Q: The target is an acetyltransferase from Veronia: MQFVPVDLSRHLSLCLGFRKDAYQLSFGHTEGFDEDITKNWYQAISTHPDVGFYLVMNKGECIGQVEFRNALEDHEGVLFGHINLLYLIPEYRHKGLGEQLQQYALNAFKARGCKKATLRFYWNNTGGKKFYQKHGWRPVGHEGPKGQLMELFLDTWPS

The starting nanobody is: QVQLVESVGGLVQPGDSLRLSCAASGPTSRIRAVAWFRQVPGKEREFVSHIDTLGITVYADSVEGRFTISRDSAKRTVYLQMNTLAPEDTAAYYCAADLGGFFWPNLAAAYDSWGQGTLVTVSS

The two are predicted to dock like this:
């Protein structure tokens, strides 16, 4: 499994397709998915030094996508990373590969000196919920219409 | 709680410019992003623009190239510079803050705190 930086001149349609499917998994529909706004977002992040934006490759096949924001500061001044997306196509789900995507993002956060990581899973994503609970993520605040914010402390997380 | 206050809007002519500001107070270090939405009476709120703590900006296609969102961290203020205004830009403009790092910047449900809105009217 290899992580390859997204090249929007070649990969835009692929990334949009993955993001639309991720939207479907999160909300159970795609009615609020806006392709033009998503494209504009990808153009904005594709060269940003604090954003991870990668395709997941397996034996020459693109099987997923990883997006994260690195080196953020919380309200107490603690440095953290935020995972926007860990995505695998349907054929590669439930095979233990999600842990490798997670480890890639967490390693990037550790390399920047982050003390914790955050992500948000959405209530319709029951497979994601089980995965994050299994890997020691804990809830922060209340579950609501935006799903559940989760955090993981990197100093205590076994690698 | 994070509180947001928009500047006074106005009545302008087609082709004019106007700058809106959104002043934040309270625990503003919790803000992960600020967005502008607009609403014409009888219609749903429409996404306008978004800026996050990394300085990454996103625009609706209808305003891209004409509107610019920016942030002054020292003043805890976000601005919307609106150039080349047209009658279709007439709306109540709202700023909103995302405290939880929600990815989908165009969804109103992403935002936890909202200003009360300010009316911008572009004469026809």
């Amino acid at each position: 499994m290899q992580f390859v930086p997204v090249d929007l001149s070649r990969h835009l349609s692929l990334c949009l397709g993955f993001r639309k499917d991720a939207y479907q998994l999160s909300f159970g529909h795609t009615e609020g998915f806006d392709e033009d706004i998503t494209k504009n977002w990808y153009q904005a992040i594709s060269t940003h030094p604090d954003v991870g934006f990668y395709l997941v490759m397996n034996k020459g096949e693109c099987i997923g996508q990883v997006e994260f924001r690195n080196a953020l500061e919380d309200h107490e001044g603690v440095l953290f990373g935020h995972i926007n997306l860990l995505y695998l196509i349907p054929e590669y789900r439930h095979k233990g590969l999600g842990e490798q995507l997670q480890q890639y993002a967490l390693n990037a956060f550790k390399a920047r000196g982050c003390k914790k990581a955050t992500l948000r899973f959405y209530w319709n994503n029951t497979g994601g919920k089980k995965f994050y609970q299994k890997h020691g993520w804990r809830p922060v605040g209340h579950e609501g219409p935006k799903g559940q914010l989760m955090e993981l402390f990197l100093d205590t997380w076994p690698s | 709680q994070v509180q947001l206050v928009e500047s006074v809007g106005g009545l302008v002519q087609p082709g004019d410019s106007l700058r809106l500001s959104c002043a934040a107070s309270g625990p503003t270090s919790r803000i992960r992003a600020v967005a502008w939405f607009r609403q014409v009476p009888g219609k749903e709120r429409e996404f306008v623009s978004h800026i996050d703590t990394l300085g990454i900006t996103v625009y609706a296609d209808s305003v891209e190239g004409r509107f610019t969102i920016s942030r002054d961290s020292a003043k805890r203020t976000v601005y919307l510079q609106m150039n080349t205004l047209a009658p279709e830009d007439t709306a109540a403009y709202y700023c909103a803050a995302d405290l939880g790092g929600f990815f989908w910047p165009n969804l109103a449900a992403a935002y936890d705190s909202w200003g009360q809105g300010t009316l911008v009217t572009v004469s026809s």

A: The structures and binding effects that follow, however plausible, are only predictions.

Q: Numbering each chain sequentially, the first trial pairs G100S and G101P in the binder's CDR3. The glycine backbones hydrogen-bond to target R120 and H82, respectively. Is predicted binding preserved?

A: Yes, essentially preserved. S100 bonds to target R120 and K146, and P101 rests against F80 and H82, but binder D52 loses its salt bridge to target R69. Gains and losses may cancel, and neither edit is kept.

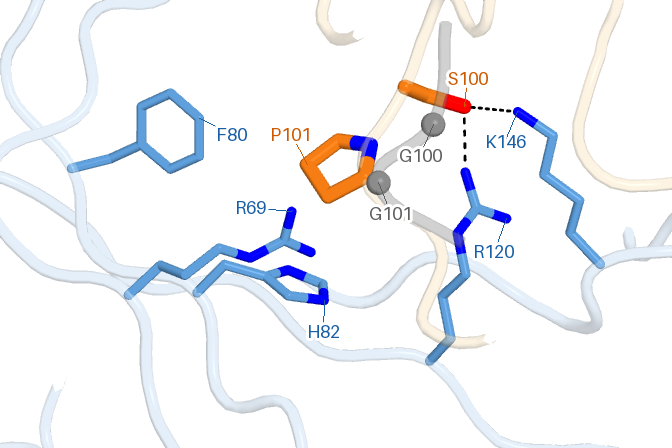
G100S and G101P near target H82, R120 and K146, with old side chains gray, new ones orange and target residues blue. Throughout, dashed lines are the polar contacts of just the one model drawn; the text counts only contacts that most of the models share.

Q: D52Y replaces the CDR2 aspartate that pairs with target R69. Is the variant predicted to bind less well than the parent sequence?

A: Yes, less well. Tyrosine contacts target W41 and hydrogen-bonds to R69, but binder L54 loses touch with that arginine. A bulky neutral ring seems a poor substitute for the charge, so D52 stays.

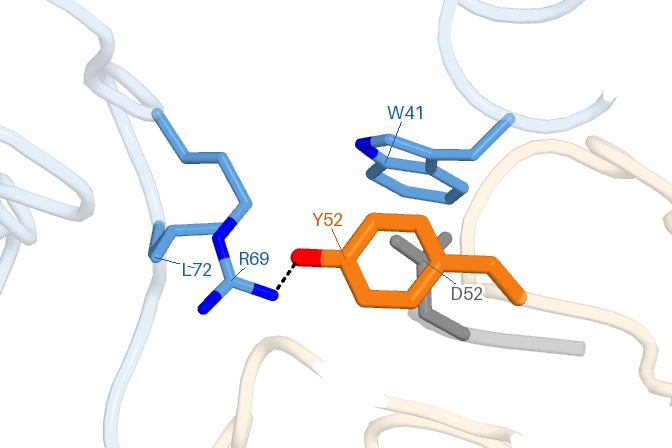
D52Y beside target W41, R69 and L72.

Q: I56M alters a CDR2 residue lying against target W41, I45 and H48. Is modelled binding diminished?

A: Yes, greatly, and the edit is dropped. Methionine keeps those partners and adds A44, so the contacts don't explain the loss. Perhaps the stiffer, branched isoleucine fits better.

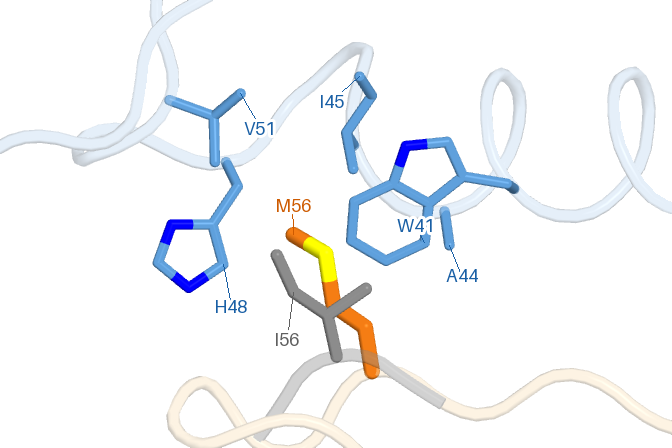
I56M among target W41, A44, I45 and H48.

Q: D98H and F102G come together in CDR3. D98 forms a salt bridge with target K146, while F102 lies against R120, Y122 and K146. Is predicted binding preserved?

A: No, it's sharply reduced, and both are discarded. H98 finds no stable partner, G102 makes only a backbone bond to target Y122, and binder A110 and D112 also lose their bonds to K146. Releasing that lysine may be costly, though the two edits' effects can't be separated.

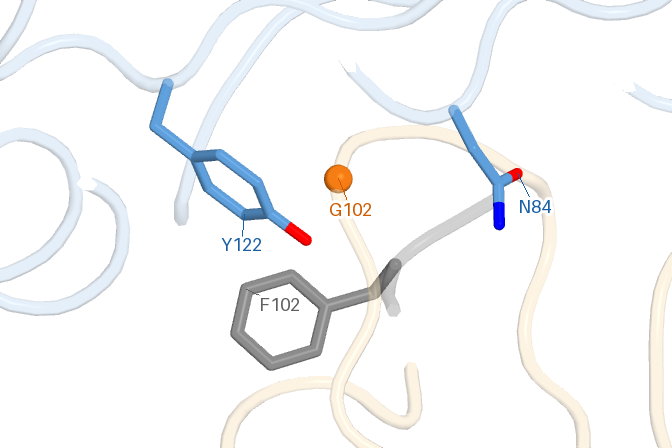
F102G near target N84 and Y122, with the old binder laid onto the new pose.

Q: F103L shrinks a CDR3 side chain touching target R19, W41 and N84. Is the variant expected to bind less well?

A: No, just as well. Leucine still meets R19 and N84, and its backbone bonds to R19 and Y122. The ring appears dispensable, but the parent sequence stands.

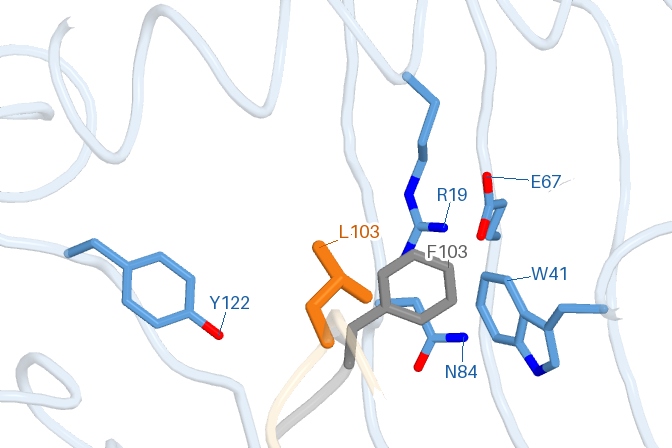
F103L among target R19, W41, N84 and Y122.

Q: F103S puts a small polar residue in place of that same ring. Is predicted binding diminished?

A: No; it is enhanced, and F103S is carried forward. Serine makes only a backbone bond to target R19, while binder W104 gains contact with target A22, and binder P105 with target W41. Leucine makes that bond too, so the benefit may come from leaving the loop more room.

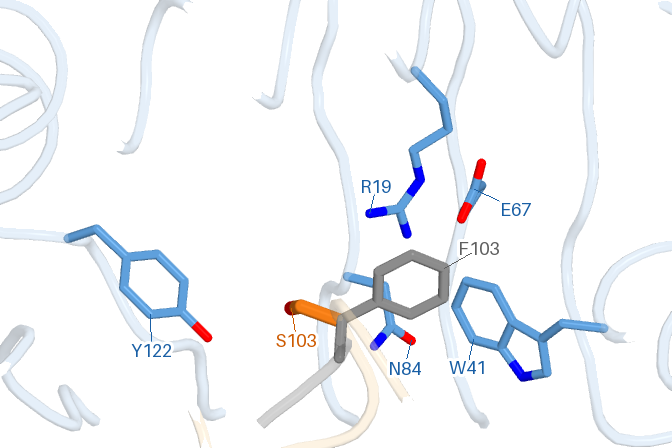
F103S near target R19, W41 and N84.

Q: Next are R32E in CDR1 and W104Y in CDR3. R32 now touches target F80 and H82, and W104 sits among R19, A22, Y23, F27, F33 and Y122. Is modelled binding preserved?

A: Preserved and improved, so both join the parent sequence. E32 forms a salt bridge with target R69, while Y104 hydrogen-bonds to R19 and stays against Y23 and F27. Either the charge reversal or the smaller, hydroxyl-bearing ring could be responsible.

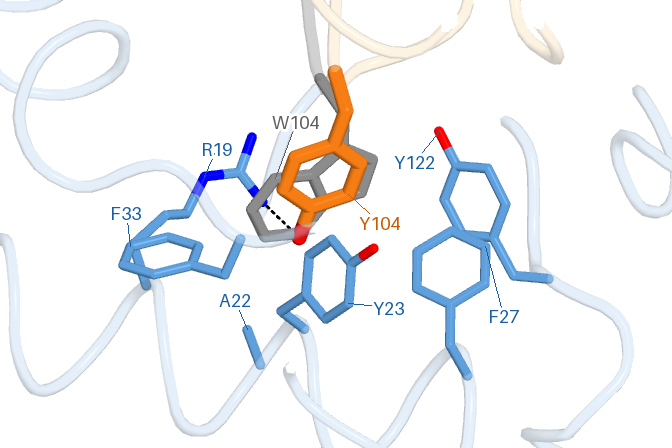
W104Y among target R19, Y23, F27 and F33.

Q: D112W changes the CDR3 aspartate that forms a salt bridge with target K146. Is the variant predicted to bind less well?

A: Yes, less well, so it is set aside. Tryptophan lies against target R120 and G144 instead, and the added surface apparently cannot make up for the lost charge pair.

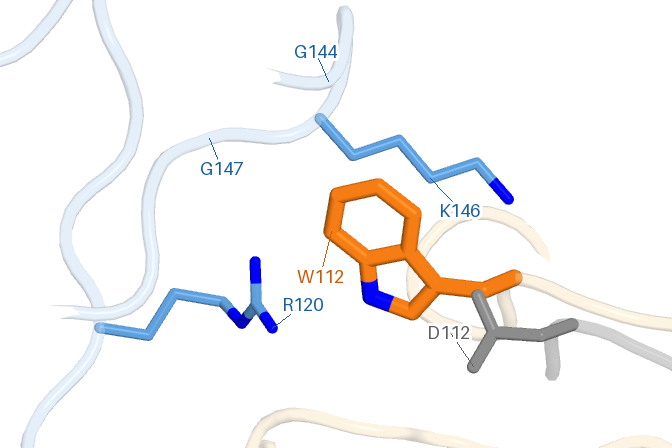
D112W near target R120, G144 and K146.

Q: L54A trims a CDR2 leucine that nestles among target H48, D50, R69 and L72 and bonds to H48 through its backbone. Is expected binding diminished?

A: Yes, diminished. The backbone bond survives, but all the side-chain packing goes. Alanine is probably too short to fill this hollow, and L54 stays.

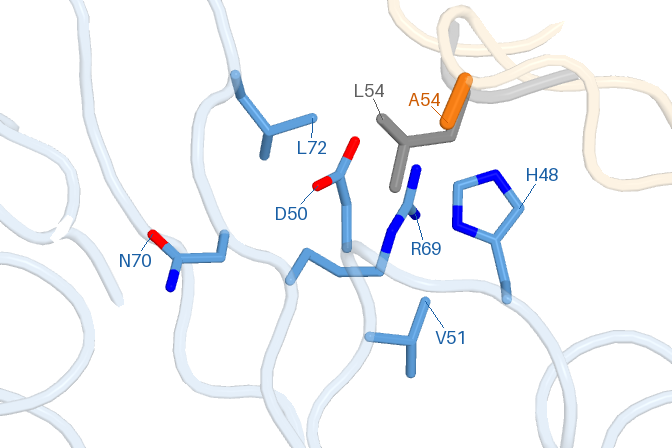
L54A among target H48, D50, R69 and L72.

Q: D112Q returns to the binder's aspartate facing target K146, this time with a neutral amide. Is predicted binding preserved?

A: No, it's greatly reduced, and D112 stays. Glutamine only grazes the lysine. Both replacements remove the negative charge, which suggests it matters, though the contacts leave unclear why glutamine costs more than tryptophan.

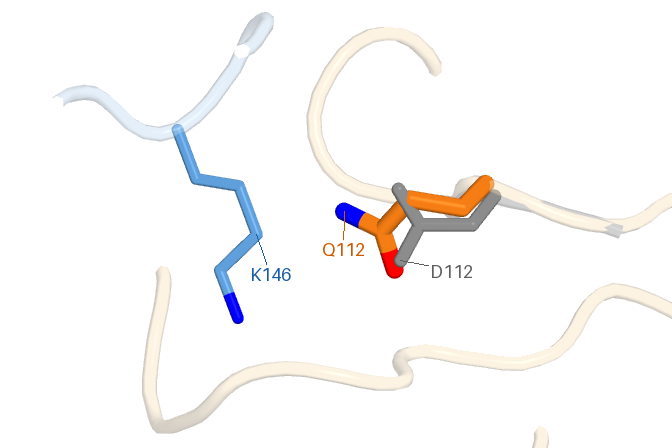
D112Q beside target K146.

Q: S29T adds a methyl group to a CDR1 serine touching target H75. Is the variant expected to bind less well?

A: No, just as well, though it isn't adopted. T29 has no lasting contact, and binder R30 shifts from target H75 to E73 and D74. This edge seems to tolerate rearrangement.

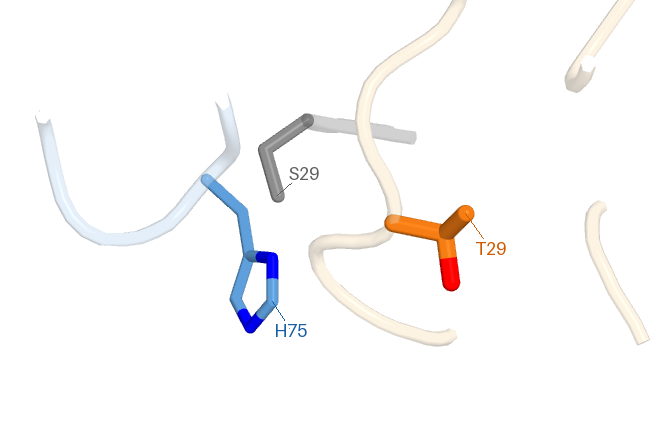
S29T near target H75.

Q: N106F replaces a CDR3 asparagine resting on target I37. Is modelled binding diminished?

A: No; it is enhanced, and N106F enters the parent sequence. Phenylalanine covers both I37 and W41, a hydrophobic helix face that probably suits a ring better than an amide. Nearby, binder F102 leaves target Y122 and K146.

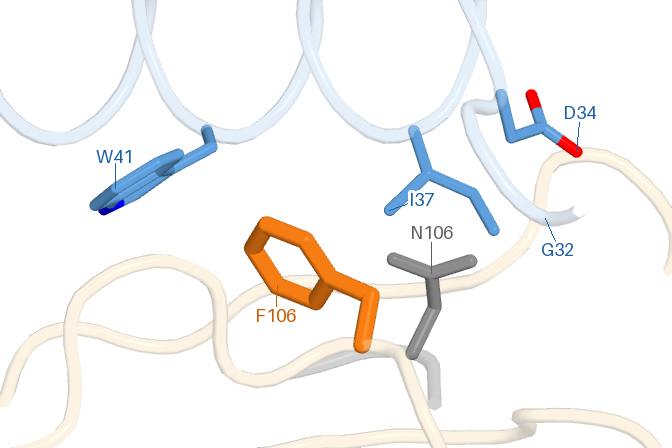
N106F beside target I37 and W41.

Q: F102Y adds a hydroxyl in CDR3. F102 now lies against target R69, with backbone bonds to R69 and H82. Is predicted binding preserved?

A: Yes, essentially preserved. Tyrosine makes the same contacts, and its hydroxyl appears to add nothing. F102 remains.

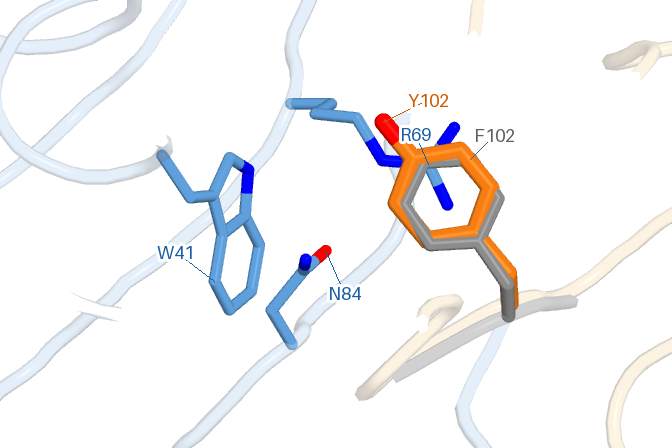
F102Y near target W41, R69 and N84.

Q: Y104F removes a CDR3 hydroxyl. Y104 now sits against target Y23, F33 and W41, hydrogen-bonding to T38 and the D34 backbone. Is the variant predicted to bind less well?

A: Yes, less well, so Y104 stays. Phenylalanine loses both bonds and settles among target R19, Y23, F27 and Y122. The hydroxyl likely holds the ring in place.

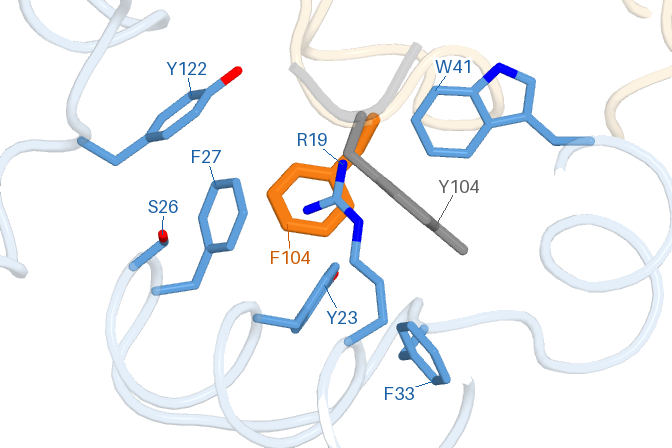
Y104F among target R19, Y23, F27, F33 and W41.

Q: Y59F makes the same swap in CDR2, where Y59 bonds to target N40 through its backbone. Is expected binding diminished?

A: No, it is undiminished. The bond persists, as it needs no side-chain hydroxyl. The parent sequence is unchanged.

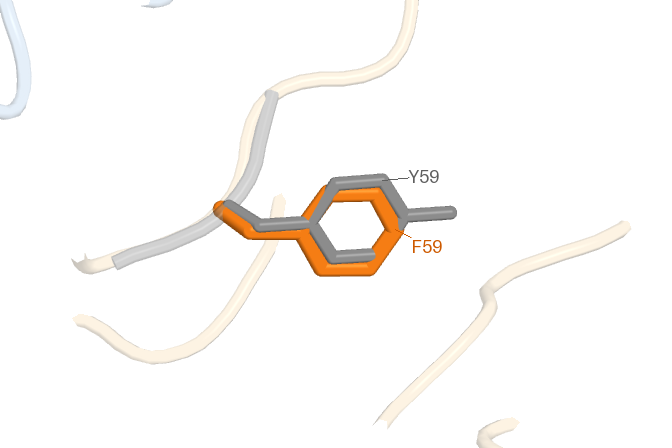
Y59F, with no target residue close enough to be drawn.

Q: A110P alters a CDR3 alanine that just brushes target K146. Is modelled binding preserved?

A: No, it's reduced, and A110 stays. Proline presses against K146, while binder E64 loses its bond to target N40. The contacts offer no clear explanation, though proline may constrain the loop unfavorably.

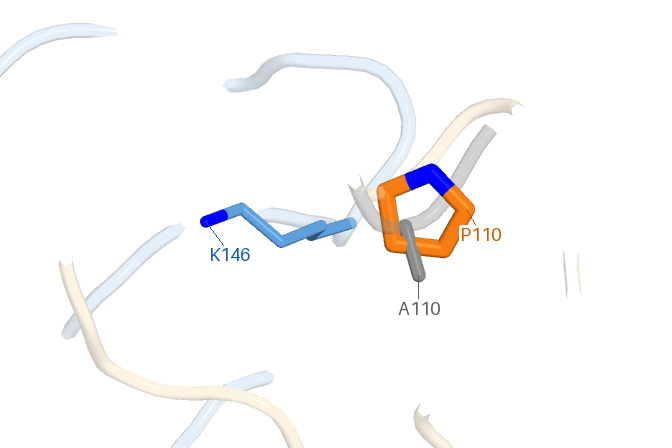
A110P beside target K146.

Q: R30K changes a CDR1 arginine that touches and hydrogen-bonds to target H75. Is the variant predicted to bind less well?

A: No, just as well. Lysine keeps the contact without the bond, which therefore seems to matter little. The edit isn't kept.

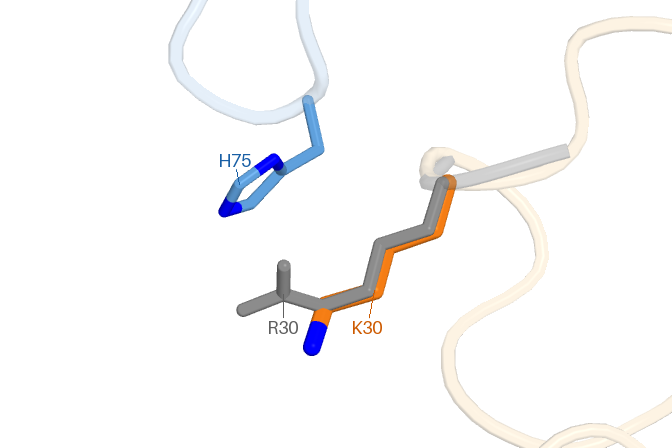
R30K beside target H75.

Q: Which design is best overall?

A: The one carrying R32E, F103S, W104Y and N106F, predicted to bind far better than the start: QVQLVESVGGLVQPGDSLRLSCAASGPTSRIEAVAWFRQVPGKEREFVSHIDTLGITVYADSVEGRFTISRDSAKRTVYLQMNTLAPEDTAAYYCAADLGGFSYPFLAAAYDSWGQGTLVTVSS

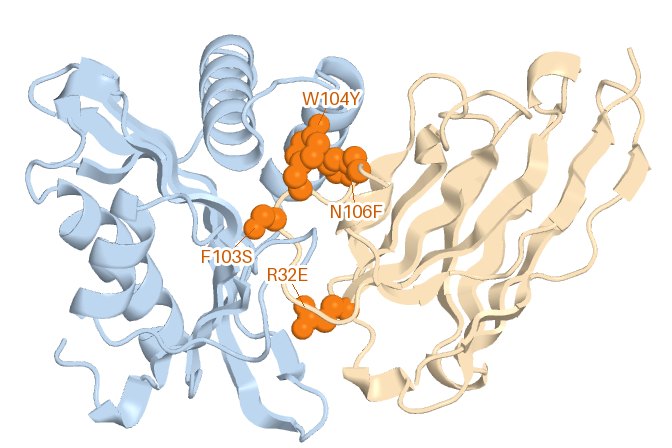
The final complex, with the target pale blue, the binder pale orange and side chains that differ from the start as orange spheres.

Q: What does this target want from a binder?

A: The predictions favor a CDR3 with small serine at 103, tyrosine at 104 bonding to target D34 and T38, and phenylalanine at 106 covering target I37 and W41. They favor negative charge facing target K146, from binder D112 and possibly D98. In CDR2, they favor leucine at 54 and isoleucine at 56 around target H48, and aspartate over tyrosine at 52. Binder E32 is less certain, since it is never tested alone and its salt bridge is absent from the final model.

Binder positions 29, 30, 59 and 102 tolerate the conservative swaps tried. The models argue against neutralizing 112, shortening 54, removing the hydroxyl at 104, combining D98H with F102G, or placing methionine at 56 or proline at 110.